User: What surface does this minibinder cover on its target, a Fido domain-containing protein from Actinomycetes?

Target: MTEYLDLEDLLFLANELGCPAVRDVGLLDAAANRPRSTVFGSDAYPSIHVKAAALLESVVRNHPLIDGNKRLGWMSVVVFYGLNGYDVDAPDDDAYDLIIAVTAGAAGVDEISARFEAWCPKRS

Starting binder: MKNIKERLKNFEKKLEKAAEEIKKENGTIPPSYKAGKVIYAGPIGNEELDKEMKELIDDLIEAIKKRR

Here is the predicted structure of the unmutated complex.
């Protein structure tokens, strides 16, 4: 069963990351809930990797915080994987480039999840 | 040190100092050092800093687990 981050988890992370000022709490709550979304009774994001991609995209592109949305987006993904028994083994430069591309609208859920599939193996 | 926020700020200072030393030696800063300042994205090839970041991430995960 997938362990999801809720709104209180994202608020906690934002505070610990030094970016606690929320611009739109509704967008933050929506980002927390998007990975578990269903369409016609089925998961909208079936794999762990596409769930993580949806989380990253929502935080980075929808700007729920005043500042630090990239930082929250990445760290929330890292924590999400860790809760679910996955390692995150992304080269720092490549992770940064992906997040810049997501911010600019150049990478969406499909591209993000493909990268995560390569970077985030399930722990042995 | 229990305060993850404070430890992250101290980590940022260490990263910036390491980047400045590399810049003095080589004239440029590796991209991984700049990316670490923005998002704490992953290993940068500095054994001490990579270990410290892994510990901070593990502590964040544990803090979330304990809240539940």
């Amino acid at each position: 069963m997938t362990e999801y981050l809720d709104l209180e988890d994202l608020l906690f992370l934002a505070n610990e990351l030094g970016c606690p000022a929320v611009r739109d709490v509704g967008l933050l709550d929506a980002a927390a809930n998007r990975p578990r979304s269903t369409v016609f009774g089925s998961d909208a994001y079936p794999s762990i990797h596409v769930k993580a991609a949806a989380l990253l995209e929502s935080v980075v592109r929808n700007h729920p915080l005043i500042d630090g949305n990239k930082r929250l987006g990445w760290m929330s993904v890292v924590v999400f994987y860790g809760l679910n028994g996955y390692d995150v083994d992304a080269p720092d430069d490549d992770a940064y480039d992906l997040i810049i591309a997501v911010t600019a609208g150049a990478a969406g859920v499909d591209e993000i999840s493909a990268r995560f599939e390569a970077w985030c193996p399930k722990r042995s | 040190m229990k305060n993850i926020k404070e430890r992250l700020k101290n980590f940022e200072k260490k990263l910036e100092k390491a980047a400045e030393e590399i810049k003095k030696e080589n004239g440029t800063i590796p991209p991984s050092y700049k990316a670490g300042k923005v998002i704490y994205a992953g290993p940068i090839g500095n054994e001490e800093l990579d270990k410290e970041m892994k510990e901070l991430i593990d502590d964040l995960i544990e803090a979330i687990k304990k809240r539940r």

Reply: It covers a largely helical surface with a hydrophobic middle and acidic edges. The binder's first helix lies by target Glu16 and Leu17, its second helix and following loop by target Arg71, Trp74 and Tyr96, and its third helix along target Met75, Val79, Phe12 and Asp9. All structures and binding effects here are computed predictions, not experimental findings.

User: In round one, what do the binder substitutions P31Y and V38D do to binding?

Reply: Predicted binding is about unchanged, so the start remains the incumbent, the design each round builds on until something beats it. Binder Tyr31 adds packing against target Tyr96 and a hydrogen bond to Asp97. However, binder position 38 loses its packing and Ser32 its backbone hydrogen bond, possibly cancelling the gain.

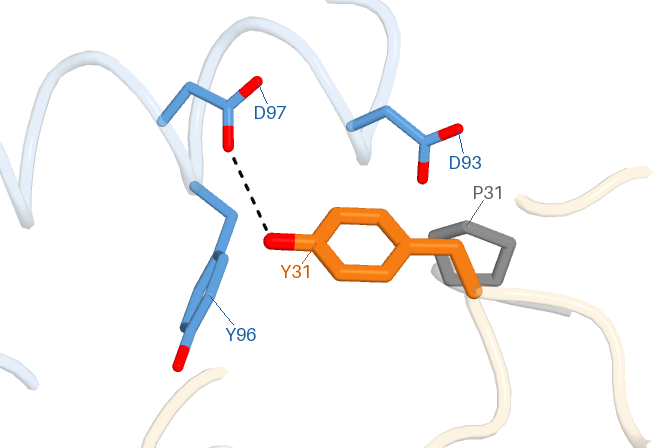
P31Y beside target Asp93, Tyr96 and Asp97, with the old side chain gray, the new orange and target residues blue. Here and below, any dashes link polar atoms that lie close in one sampled model; only those that persist from model to model count as bonds in the text.

User: Could I64N with R67K boost affinity?

Reply: Yes, predicted affinity rises, making this the incumbent. Binder Asn64 trades target Leu13 and Leu83 for Val79, while Lys67 gives up salt bridges to target Glu8 and Asp9. Binder Tyr40 gains a hydrogen bond to target Arg71, but the contacts don't clearly explain the improvement.

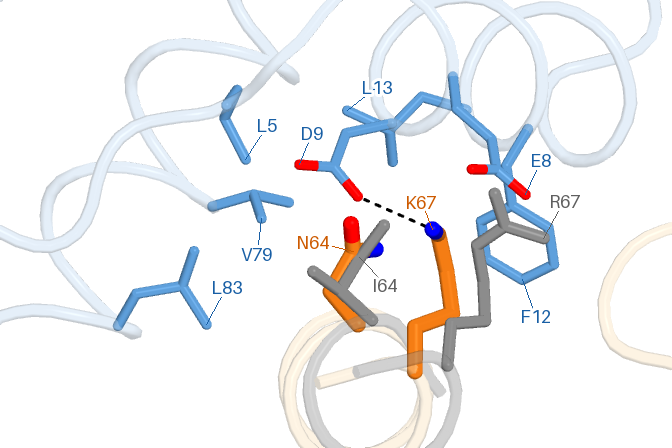
I64N and R67K near target Glu8, Asp9, Phe12 and Val79.

User: Is the I4W, I39R, G42I, R68L variant worse than the incumbent?

Reply: Yes, far worse in prediction, with no reliable placement on the target. Binder Ile39 lay against target Lys70 and Arg71, which could repel arginine, and Leu68 cannot keep the salt bridge to target Asp9. No single substitution can be blamed.

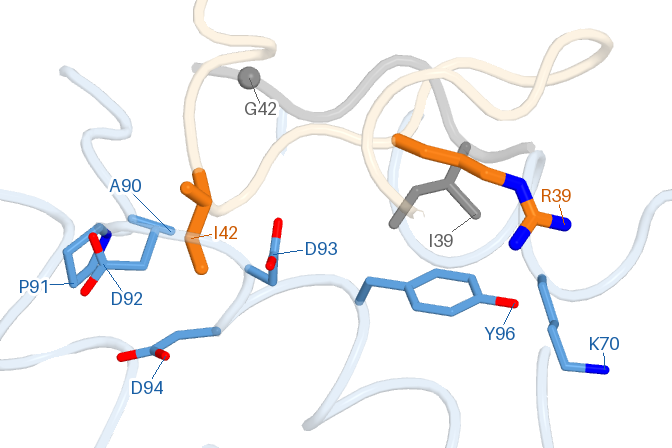
I39R and G42I overlaid on the earlier pose, near target Lys70, Asp92 and Tyr96.

User: Would S32P with I44V tighten or loosen the grip?

Reply: Loosen it greatly, by prediction, leaving the binding geometry uncertain. Binder Ile44 had no consistent contact, whereas Ser32 made a backbone hydrogen bond to target Asp93. Proline lacks an amide hydrogen and may disrupt that arrangement.

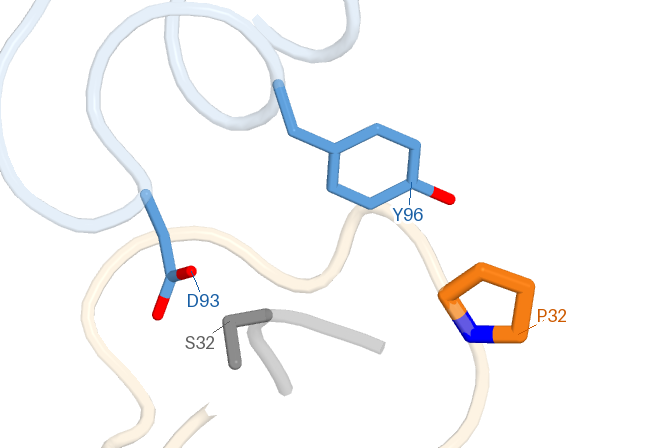
S32P overlaid on the earlier pose, near target Asp93 and Tyr96.

User: What consequence do L8F, E12R, V38D and K65R have?

Reply: Predicted binding becomes stronger, and all four carry forward. Binder Phe8 keeps contact with target Leu17, Asp38 hydrogen-bonds to target Tyr96, and Arg65 to the backbone of target Gly82. These may outweigh binder Arg12 replacing a salt bridge to target Arg71 with a like-charge pairing. V38D made no bond to that tyrosine in round one, so context seems to matter.

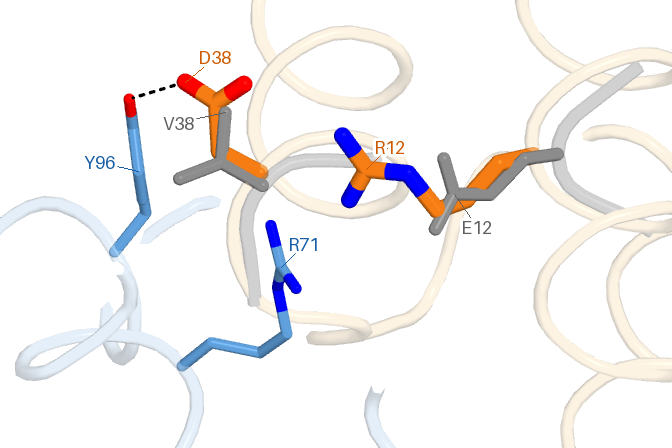
V38D and E12R with target Arg71 and Tyr96.

User: Could I39L and A41Y strengthen binding?

Reply: No, predicted binding falls sharply. Binder Leu39 loses target Arg71, while Tyr41 adds contacts with target Ala90 and Ala95. Binder Ser32 also loses its backbone hydrogen bond, so the bulky ring may shift the neighboring helix.

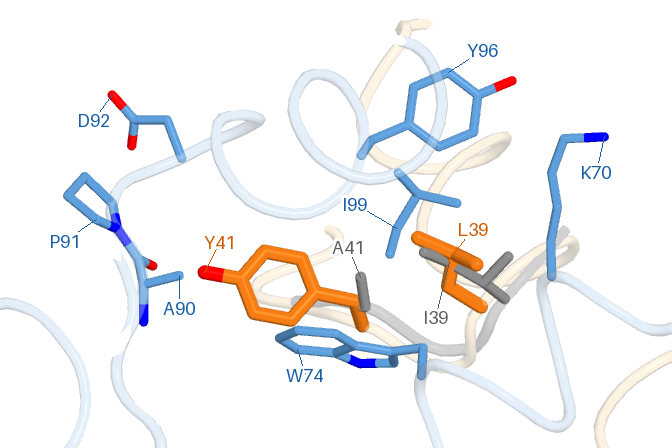
I39L and A41Y near target Trp74, Ala90 and Tyr96.

User: Does the I4K, N64V variant bind worse than the incumbent?

Reply: Yes, it is predicted to be much worse. Binder Val64 adds contacts with target Asp9 and Leu83, while position 4 loses its faint touch on target Glu16. Binder Lys5 and Ser32 both lose backbone hydrogen bonds, suggesting poorer seating overall.

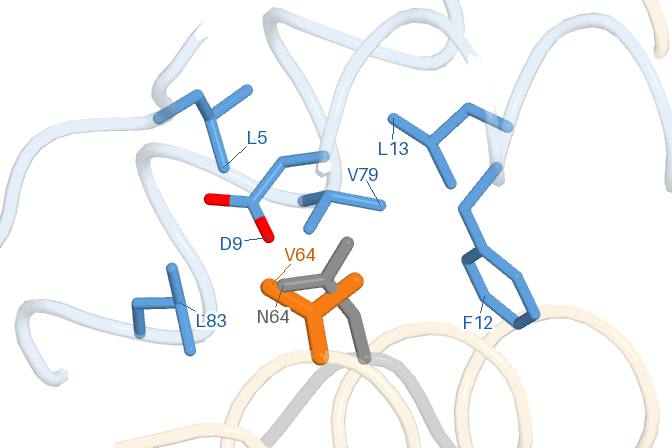
N64V among target Asp9, Phe12, Val79 and Leu83.

User: Would R12Y, D38W, A41I and A63F tighten or loosen the hold?

Reply: Loosen it severely, the predictions say. Binder Tyr12 removes the like-charge pairing, Phe63 stays on target Phe12, and Ile41 reaches more residues. Yet binder Trp38 loses target Tyr96, and Tyr40 loses its packing against target Leu17, Arg71 and Met75. Larger neighbors may dislodge that binder tyrosine.

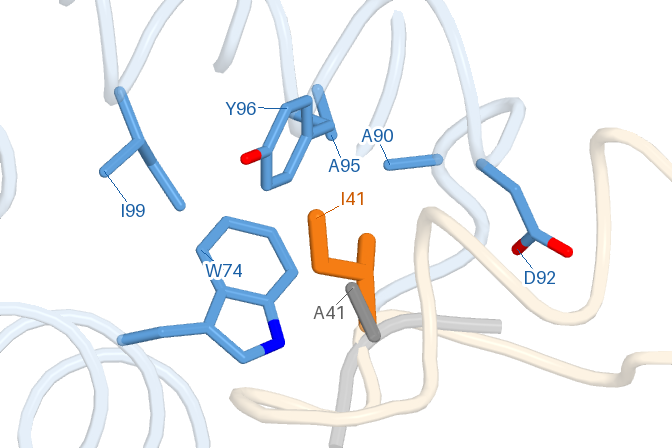
A41I among target Trp74, Ala95, Tyr96 and Ile99.

User: How do K5T and G42S affect binding?

Reply: Modelled binding becomes far weaker. Binder Thr5 adds a hydrogen bond to target Glu16, and Ser42 only grazes the target, as glycine did. Binder Ala41 comes off target Trp74, perhaps because the loop needs glycine's backbone freedom.

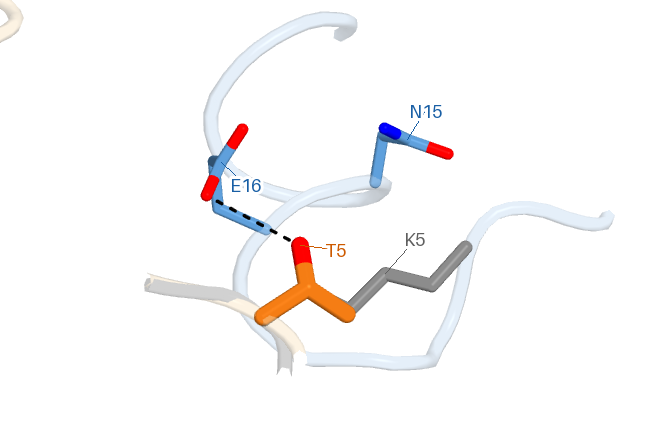
K5T beside target Asn15 and Glu16.

User: Could F8I with K34E raise affinity?

Reply: No, expected affinity drops steeply, and no dependable complex emerges. Binder Phe8 rested on target Leu17, and Lys34 on target Tyr96. Isoleucine may fit poorly, or glutamate may be repelled by the nearby target aspartates.

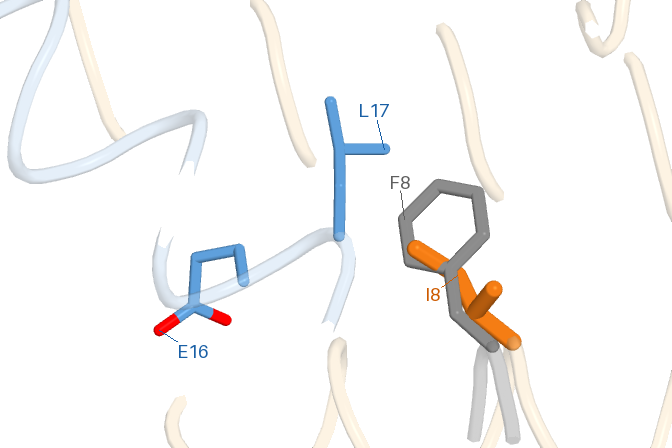
F8I beside target Glu16 and Leu17.

User: Is the I39M, Y40G variant worse than the incumbent?

Reply: Yes, far worse as modelled. Binder Tyr40 spanned target Leu17, Arg71 and Met75, whereas glycine hardly reaches the surface, plausibly leaving a gap. Binder Met39 also loses target Arg71, and Asp38 lets go of target Tyr96.

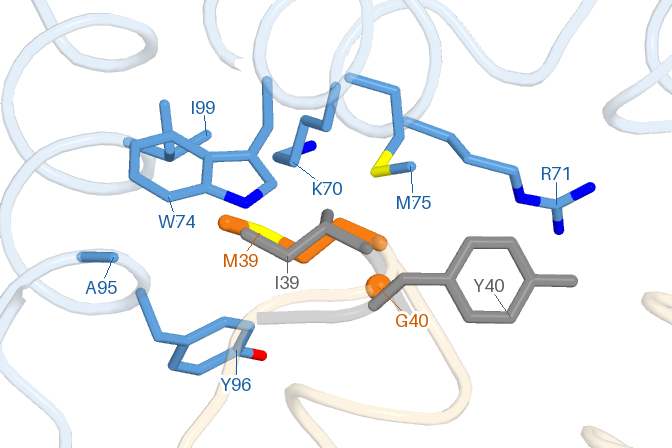
I39M and Y40G near target Arg71, Trp74, Met75 and Tyr96.

User: Would D38M and I57W make the grip tighter or looser?

Reply: Much looser, in prediction. Binder Trp57 reaches target Val78 as well as Met75. But binder Met38 loses the hydrogen bond to target Tyr96, and binder Lys34 leaves that ring too. Extra hydrophobic bulk apparently doesn't compensate.

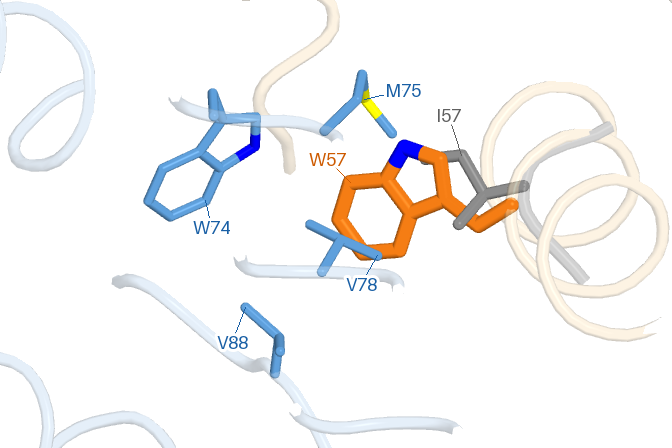
I57W near target Trp74, Met75 and Val78.

User: What effect do P31K and K67R have?

Reply: Predicted binding becomes stronger, giving a new incumbent. Where proline only brushed target Asp93, binder Lys31 lies against target Asp93 and Tyr96 and forms a salt bridge with Asp97. Binder Arg67 bridges both target Glu8 and Asp9, where lysine bridged only Asp9. Both plausibly suit these acidic edges, though round two improved while removing Arg67, so its own contribution is uncertain.

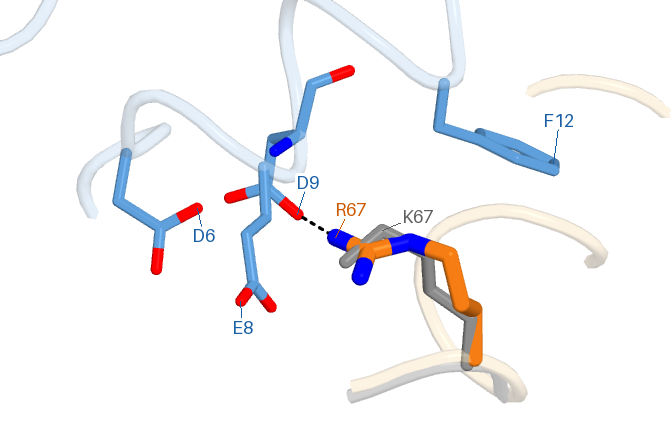
K67R beside target Glu8, Asp9 and Phe12.

User: Could D38P with R67I improve binding?

Reply: No, it is predicted to weaken binding greatly, with no trustworthy bound structure. Proline cannot keep the side-chain hydrogen bond to target Tyr96 and may distort the binder's second helix. Isoleucine cannot form salt bridges with target Glu8 and Asp9.

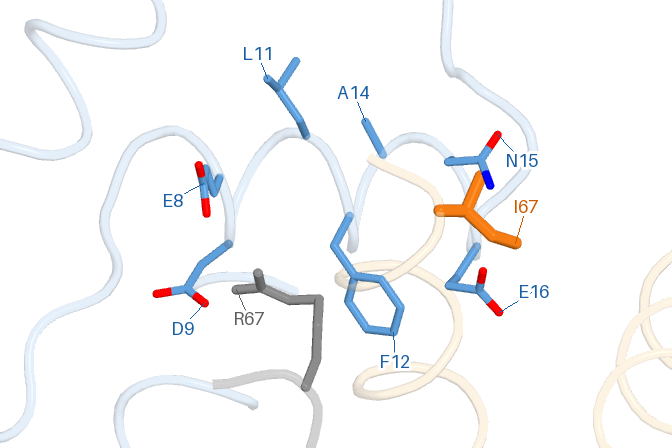
R67I overlaid on the earlier pose, near target Glu8, Asp9 and Phe12.

User: Is the I39V, P43E, I61M, R65P variant a poorer binder than the incumbent?

Reply: Yes, much poorer by prediction. The binder's shorter Val39 loses target Lys70 and Arg71, while Pro65 loses target Gly82 and Leu83 and may bend the third helix. Binder Met61 keeps the same partners, and Glu43 sits near target Asp92, a like charge.

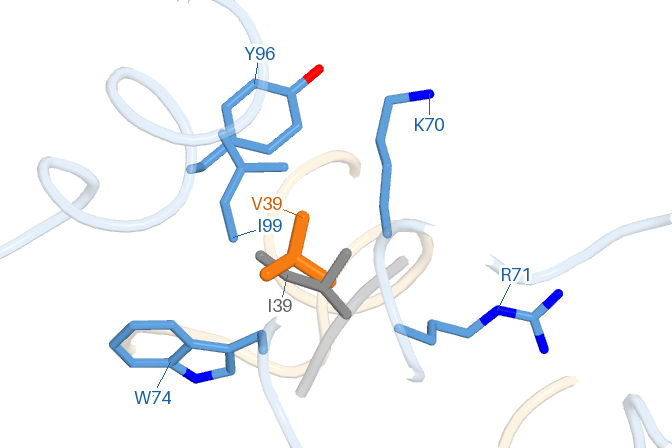
I39V among target Lys70, Arg71, Trp74, Tyr96 and Ile99.

User: Would K34V with I39L tighten or loosen the grip?

Reply: Neither, likely: predicted binding is similar, and the incumbent stays. Binder Val34 still touches target Tyr96, while Leu39 keeps target Lys70, Tyr96 and Ile99 but loses Arg71 and Trp74. Leucine's tolerance here points toward A41Y as the problem in round six, although the backgrounds differ.

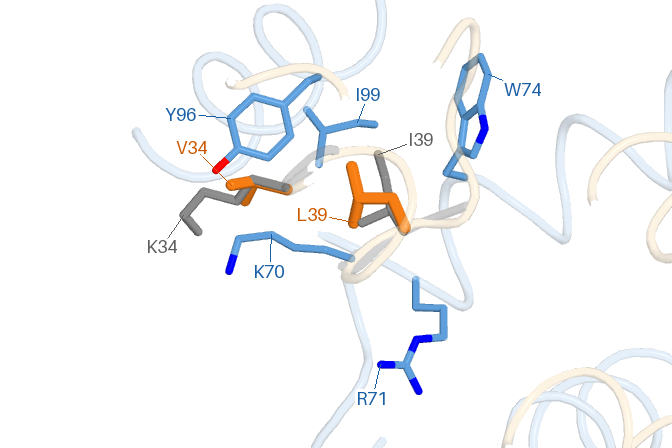
I39L and K34V near target Lys70, Tyr96 and Ile99.

User: What do A63I and R68K do to binding?

Reply: Computed binding stays about level, so neither is kept. Binder Ile63 still meets target Phe12. Binder Lys68 loses the salt bridge to target Glu3 but holds target Asp9 and the Tyr4 backbone, so a positive charge may suffice there.

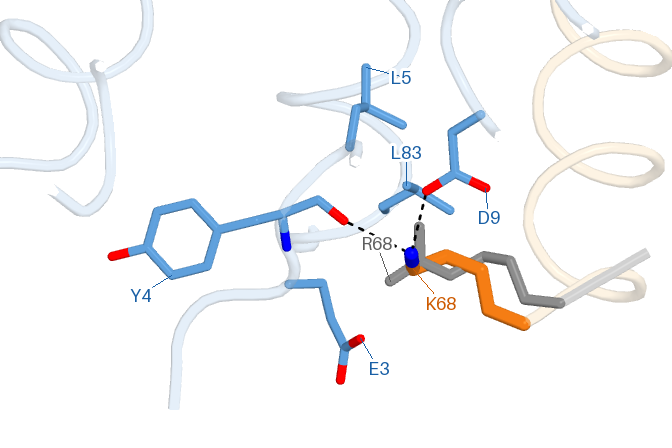
R68K beside target Glu3, Tyr4 and Asp9.

User: Could I4E, K5R, R12A and I57K boost affinity?

Reply: No, predicted affinity falls heavily, and the binder cannot be placed reliably. Binder Glu4 might repel target Glu16, and Lys57 puts a charge where isoleucine lay against target Met75. Their effects can't be separated from those at binder positions 5 and 12.

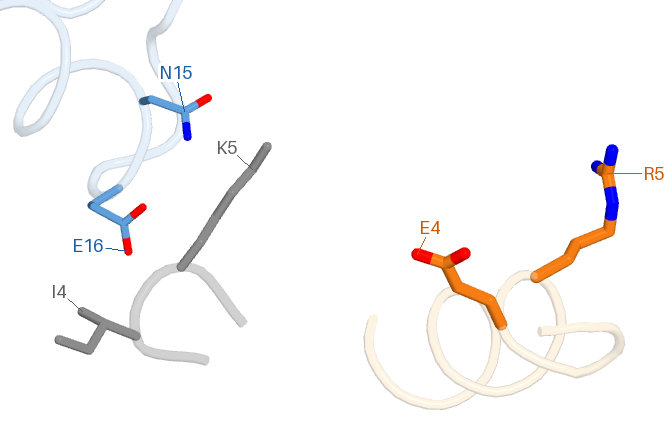
K5R and I4E overlaid on the earlier pose, near target Asn15 and Glu16.

User: Is the I4N, K34Q variant worse than the incumbent?

Reply: Yes, far worse in prediction. Binder Gln34 stays against target Tyr96, and Asn4 gains a hydrogen bond to target Glu16 as binder Lys5 loses its own. Such small contact changes don't explain so large a drop.

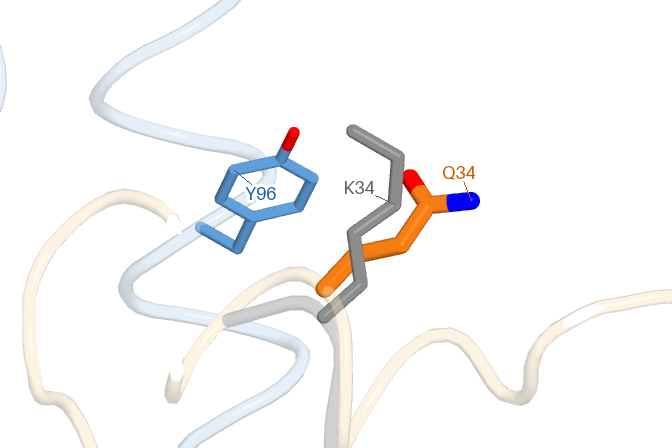
K34Q beside target Tyr96.

User: Which design is best overall?

Reply: The round thirteen design, predicted to bind far better than the start, with a confidently modelled interface. It carries L8F, E12R, P31K, V38D, I64N and K65R, with binder position 67 back to arginine.

Final binder: MKNIKERFKNFRKKLEKAAEEIKKENGTIPKSYKAGKDIYAGPIGNEELDKEMKELIDDLIEANRKRR

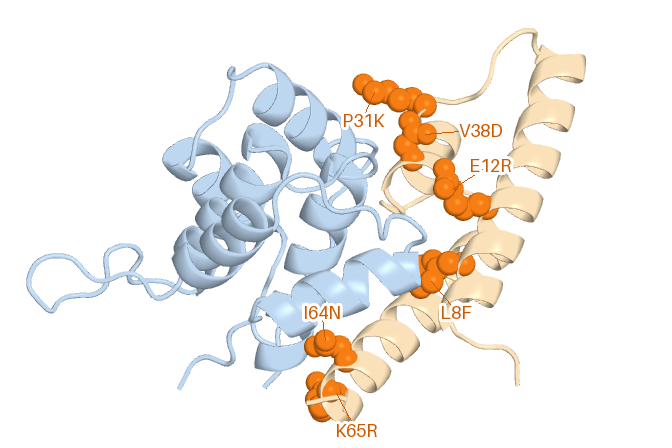
The final complex, with the target pale blue, the binder pale orange and side chains that differ from the start as orange spheres.

User: What does this target want from a binder?

Reply: The predictions favor a hydrophobic center flanked by positive charges, though substitutions always came in groups, so individual roles are inferred. Centrally, they favor isoleucine or leucine at binder position 39 against target Tyr96 and Ile99, Tyr40 across target Leu17, Arg71 and Met75, and small Ala41 and Gly42 in the binder's loop. Binder Phe8, Ile57, Leu60 and Ile61 cover the remaining nonpolar surface.

At the edges, they favor binder Lys31 by target Asp97, and basic residues at 67 and 68 by target Glu3, Glu8 and Asp9. Binder Lys5, Ser32, Asp38, Asn64 and Arg65 supply hydrogen bonds.

They disfavor designs with new prolines in helices, bulk at binder position 41, a missing ring at 40 or a replacement for Ile4. Extra local contacts often accompany weaker predicted binding when established ones are lost elsewhere.